Side-chain swaps in a nanobody against a baseplate J/gp47 family protein

The starting design is a 116-residue nanobody that sits against a bacterial baseplate J/gp47 family protein, using all three CDRs and part of its framework. The target sequence may represent just one domain.

Target sequence: DAVRPVGSTFGVFAPVLVTANEAMATTTASGYKHAAIVALVQAAVQSYINGLVIGQTLPYTKLSQLAYGASPAVTNVTGITLNGGTADLTATNQQVIKAGTISVT

Starting nanobody: EVQLQASGGGLVQAGGSLRLSCAASRSIIRLNAMGWYRQAPGKQRELVASISIAGVTVYPDSVKGRFAISRDNAENTVYLQMNSLKPEDTAVYYCNTKDGFGRQFWGQGTQVTVSS

All structures and binding effects here are computed by a model, not measured. Numbering runs sequentially along each chain and follows no antibody scheme.

The interface centres on the end of a target helix, which carries S64, Q65, Y68, G69 and A70, and on the loop that follows, S71 to V74. Binder A33 in CDR1 rests on target G69, S71 and P72. In CDR2, S50 hydrogen bonds to target S71 and lies against P72, S52 meets target A70, and I53 covers target G69 while forming a backbone-to-backbone hydrogen bond with it.

In CDR3, K98 lies along target Y68 and hydrogen bonds to the backbone of P72 and V74, while the backbone of binder G100 bonds to target S64. On another target loop, Y32 is met by binder L47, V58 and P60. Framework L47 also bonds to that tyrosine through its own backbone and touches target P72 and A73. This is the first working design, and each new design is made from the working design and compared with it.

Design 1. Consider A33P with I53T, a pair predicted to worsen binding. Both original residues touch target G69, and the variant cannot be placed reliably. Proline removes a backbone NH and restricts CDR1, while threonine offers less nonpolar surface than isoleucine, so either swap could be responsible.

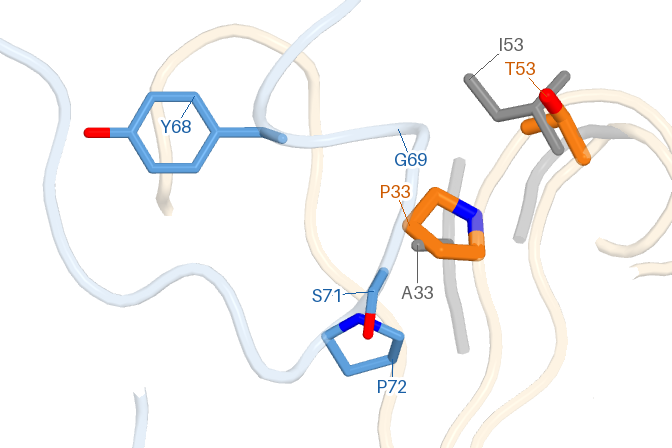
A33P and I53T, with old side chains in gray, new ones in orange, and target Y68, G69, S71 and P72 in blue. Here and below, any dashes link polar atoms that lie close in one sampled model; a bond that most other predictions lack is treated as absent in the text.

Design 2. The S52R swap seems to hurt predicted binding. Serine fits against target A70 at the end of the helix, whereas the arginine variant has no dependable placement. My reading is that a long, charged side chain has too little room this close to the target backbone.

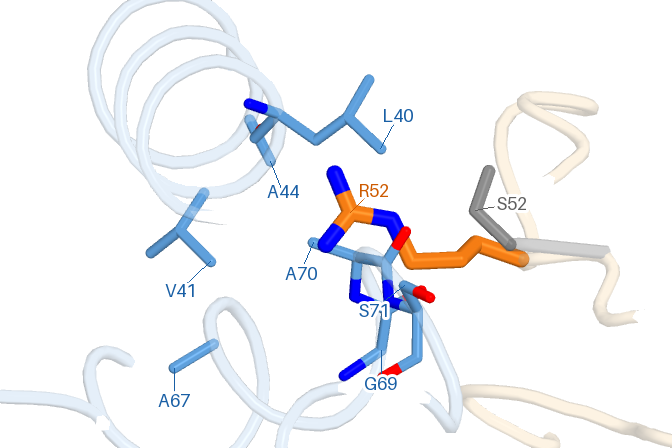
S52R laid onto the earlier design's pose, with target residues including L40, G69, A70 and S71.

Design 3. For S52H with K98I, predicted affinity is compromised. Histidine puts a ring where serine met target A70, and isoleucine lacks the amine with which lysine can bond to the backbone of target P72 and V74. Both are plausible costs, but the pose is uncertain and the two cannot be separated.

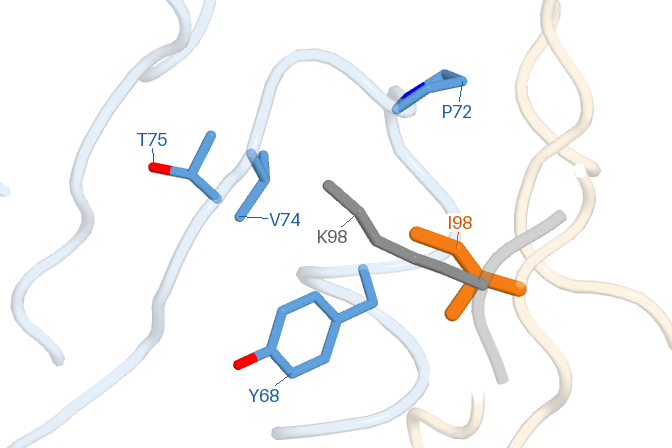
K98I laid onto the earlier design's pose, beside target Y68, P72, V74 and T75.

Design 4. D99N is worth a look, because it hardly moves predicted binding. This CDR3 residue only grazes target Y68, whether as aspartate or as the similarly shaped asparagine. The negative charge therefore seems dispensable, but with nothing gained, the working design keeps D99.

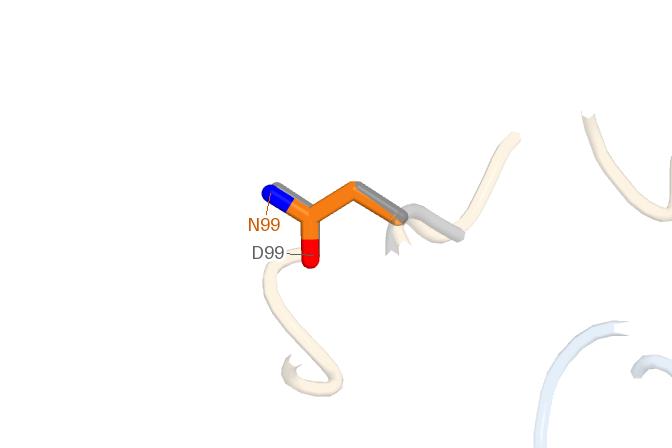
D99N, with no target residue close enough to be drawn.

Design 5. For Y59H, the predicted outcome is a loss of affinity. Binder Y59 has only a marginal contact with target Y32, and the variant yields no trustworthy pose, so the contacts do not explain the loss. The tyrosine might help support its binder neighbours V58 and P60.

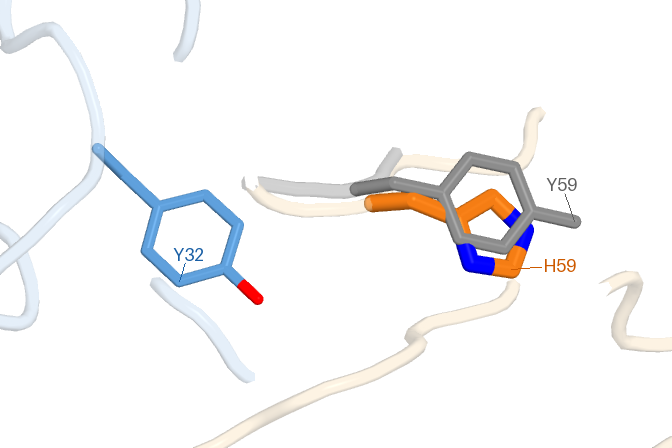
Y59H beside target Y32.

Design 6. Set against the working design, the variant with G100Y and G102F is inferior in predicted binding. Binder G100 bonds through its backbone to target S64, and G102 just brushes target Y68. With both aromatics present, the pose becomes uncertain. The rings may crowd the helix, or CDR3 may need a conformation that glycine allows.

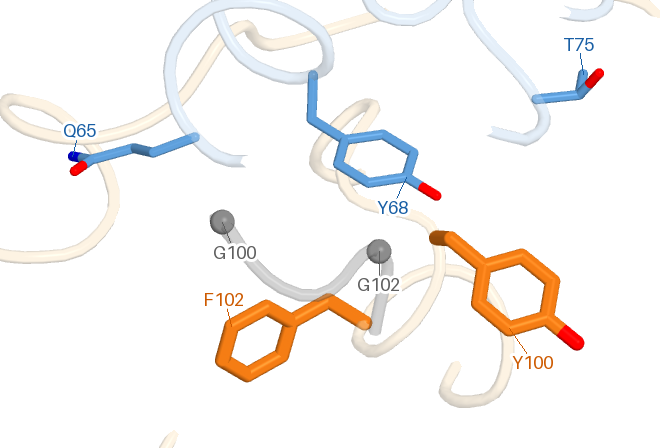
G100Y and G102F laid onto the earlier design's pose, with target Q65, Y68 and T75.

Design 7. Consider S50A, which the model expects to worsen binding. The swap removes the hydroxyl that bonds to target S71 and leaves a methyl group where serine lay against P72. Losing that bond may be the cost in this setting, though there is no reliable pose to check the idea against.

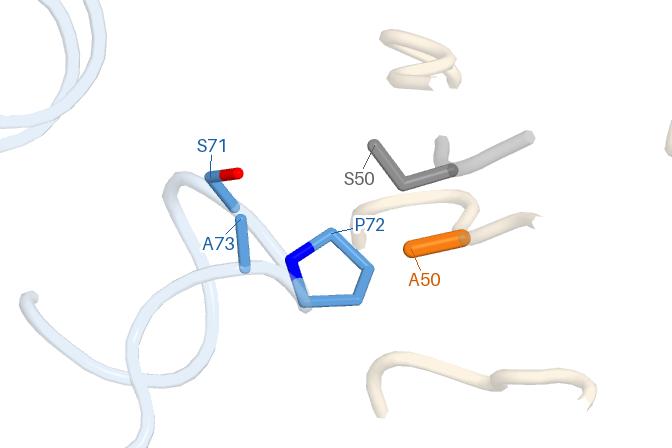
S50A with target S71, P72 and A73.

Design 8. The S52N swap seems to do little to predicted binding. Asparagine keeps the contact with target A70 and adds a hydrogen bond to its backbone, but neighbouring binder I53 loses both its packing and its backbone bond with target G69. It looks like an even trade, and the swap is not kept.

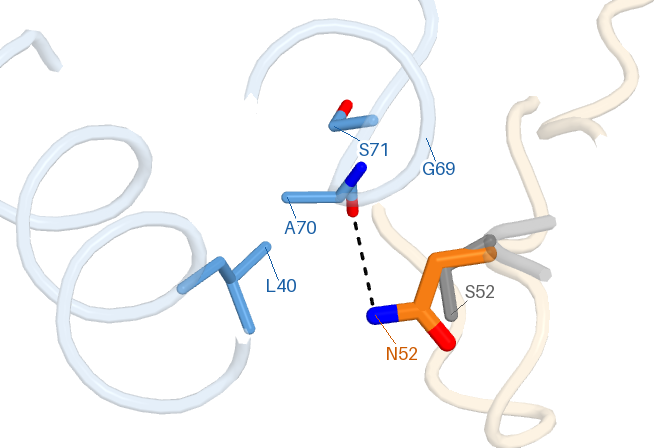
S52N with target L40, G69, A70 and S71.

Design 9. With S52G, predicted affinity is improved. Serine pressed against target A70, whereas glycine only skims the stretch from G69 to P72. I infer that removing the side chain lets CDR2 settle more comfortably over the helix end, which fits the lack of any gain from larger residues. S52G enters the working design.

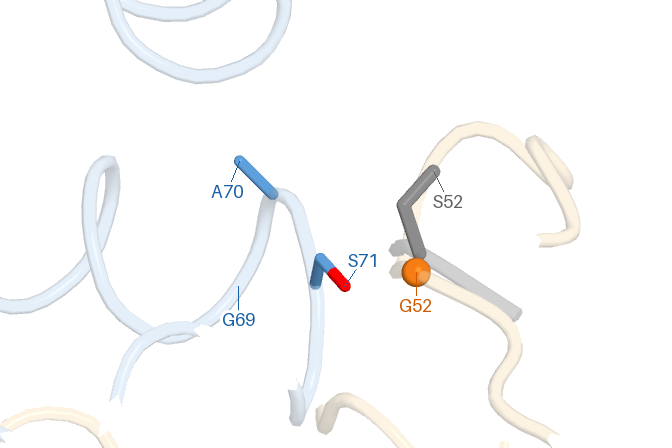
S52G with target G69, A70 and S71.

Design 10. S50T with V56R is worth a look, because the pair improves predicted binding. By now binder S50 rests on target P72 without its earlier bond to S71, and threonine, with its extra methyl, reaches target Y32 as well. Arginine contacts target L40 as valine did, plausibly through its aliphatic stem, while binder K98 loses its packing against target Y68. Neither swap can take the credit alone, and both are carried forward.

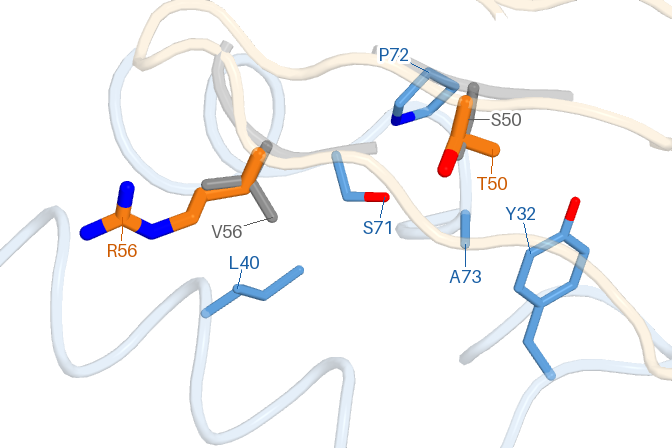
S50T and V56R with target Y32, L40, S71, P72 and A73.

Design 11. For D99A, the predicted outcome is a large loss of affinity. Aspartate scarcely reaches target Y68 and the variant has no reliable placement, so direct contacts offer no explanation. Since asparagine is tolerated, a polar group here may help hold CDR3 in shape between K98 and G100.

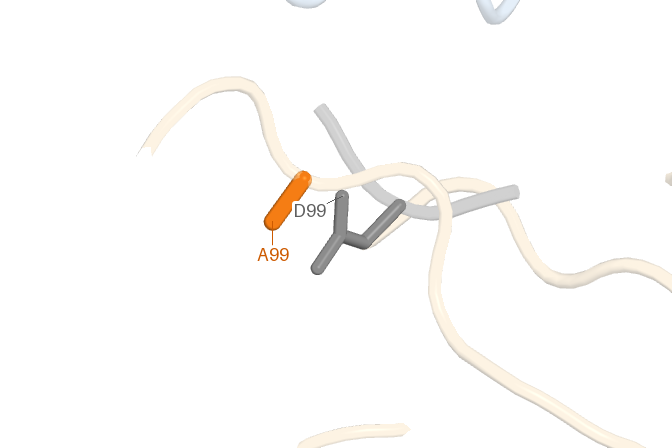
D99A, with no target residue near enough to appear.

Design 12. Compared with the working design, the K98G variant is far inferior in modelled binding. Glycine removes the side chain that bonds to the backbone of target P72 and V74, and the complex is no longer well defined. Lysine's reach and charged amine suit exposed backbone carbonyls, so it probably anchors CDR3 to this loop.

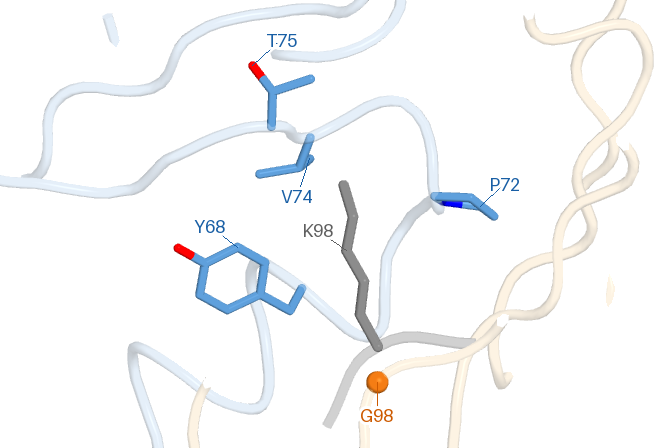
K98G laid onto the earlier design's pose, with target Y68, P72, V74 and T75.

Design 13. Consider T50G, which is predicted to improve binding greatly. Threonine lay against target Y32 and P72, while glycine only grazes P72, and binder V58 also gives up a contact with target I37. Lost contacts do not themselves explain a gain. Glycine may make room for the target loop or relax the binder backbone, but size alone is an incomplete answer, since alanine did worse than serine in the starting design. T50G joins the working design.

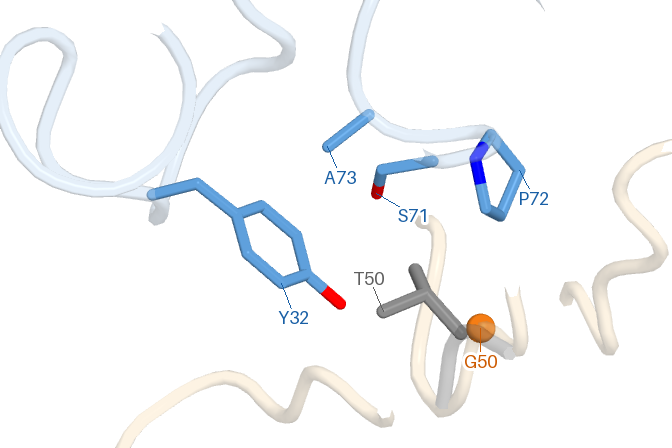
T50G with target Y32, S71, P72 and A73.

Design 14. The F101Y swap seems to leave predicted binding where it is. Either ring makes only glancing contact with target S64 and Y68, and the added hydroxyl gains no hydrogen bond to the target. The working design keeps phenylalanine.

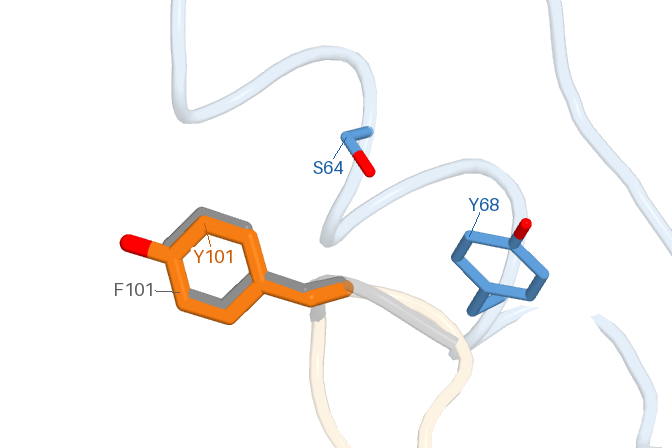
F101Y with target S64 and Y68.

Design 15. With G52S, predicted affinity is severely compromised. Restoring serine restores its packing against target A70, but binder A33 loses its contact with target S71. This suggests that even a small side chain props the surfaces apart, and that the A70 contact costs more than it returns.

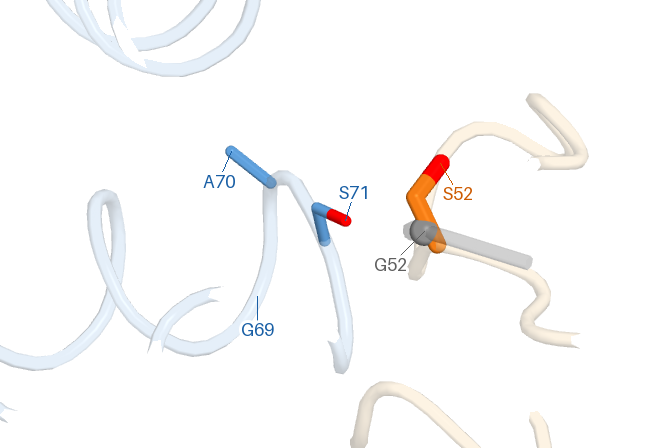
G52S with target G69, A70 and S71.

Design 16. Y59W with G102L is worth a look, because the pair impairs predicted binding. Tryptophan, like tyrosine, hardly engages target Y32. Leucine does settle against target Y68, but binder K98 loses its bonds to the backbone of target P72 and V74, and binder G100 loses its bond to target S64. I suspect that leucine displaces CDR3, although the tryptophan may also contribute.

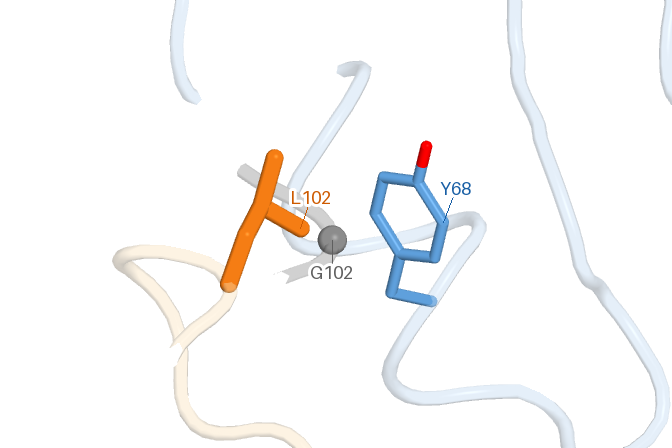
G102L beside target Y68.

Design 17. For D99T with F101M, the predicted outcome is essentially no change in affinity. Before and after, binder residue 99 just brushes target Y68, and residue 101 skims target S64 and Y68. This fits a preference for a small polar residue at 99 and some latitude at 101, unless opposing effects cancel. Neither swap is kept.

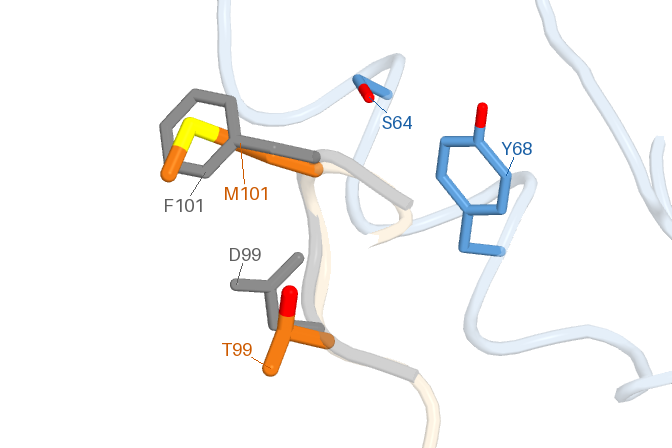
F101M and D99T with target S64 and Y68.

Design 18. Set against the working design, the G35S variant is far inferior in predicted binding. Serine in CDR1 presses on target P72, which glycine scarcely reached. At the same time, binder L47 loses its packing against that proline and binder A33 loses target S71. The added side chain seems to push the target loop out of its seat.

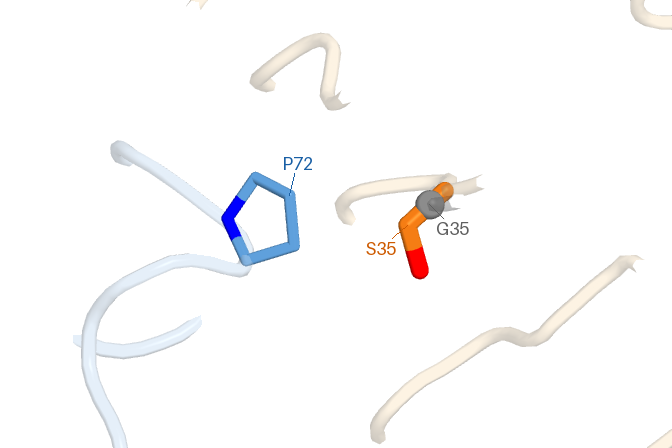
G35S beside target P72.

The best design overall is design 13, which differs from the start by S50G, S52G and V56R. It is predicted to bind far better than the starting nanobody, and its interface is modelled with confidence.

Final nanobody: EVQLQASGGGLVQAGGSLRLSCAASRSIIRLNAMGWYRQAPGKQRELVAGIGIAGRTVYPDSVKGRFAISRDNAENTVYLQMNSLKPEDTAVYYCNTKDGFGRQFWGQGTQVTVSS

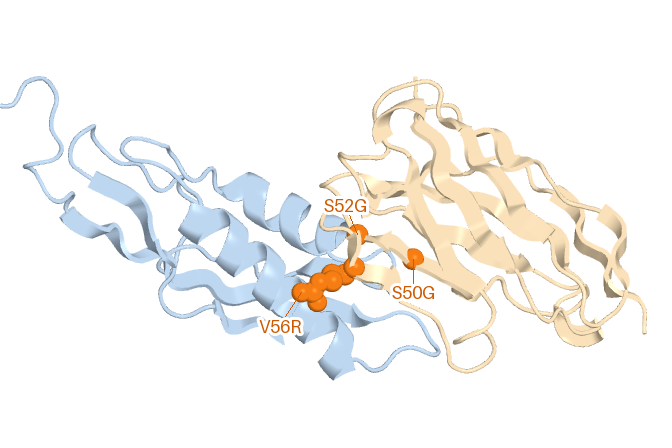
The whole final complex, with the target in pale blue, the binder in pale orange, and side chains that differ from the start as orange spheres.

Above all, the predictions favor room for the target's helix end and following loop, G69 to P72. Glycine is the best residue tried at binder positions 35, 50 and 52, which all face this stretch. Around that space, binder A33 rests on target G69, S71 and P72, and binder I53 keeps its backbone bond to G69. The nonpolar binder residues L47, V58 and P60 meet target Y32, and binder R56 lies against target L40. These surrounding roles come from the modelled structure, since none of those positions is swapped alone.

In CDR3, the predictions favor lysine at 98, which in the final design lies along target Y68 and bonds to the backbone of P72 and V74. A small polar residue suits 99, and the retained glycine at 100 bonds through its backbone to target S64 and Q65. Binder position 101 tolerates tyrosine and, alongside D99T, methionine.

The swaps to avoid are those that add bulk at binder 35 or 52, remove K98, put alanine at 99 or replace Y59. Designs with large residues at 100 or 102 also fare poorly, though these appear only in paired swaps. Against this target, a new contact tends to bring no predicted benefit when it disturbs the existing backbone hydrogen bonds or the seating of the target's P72 loop.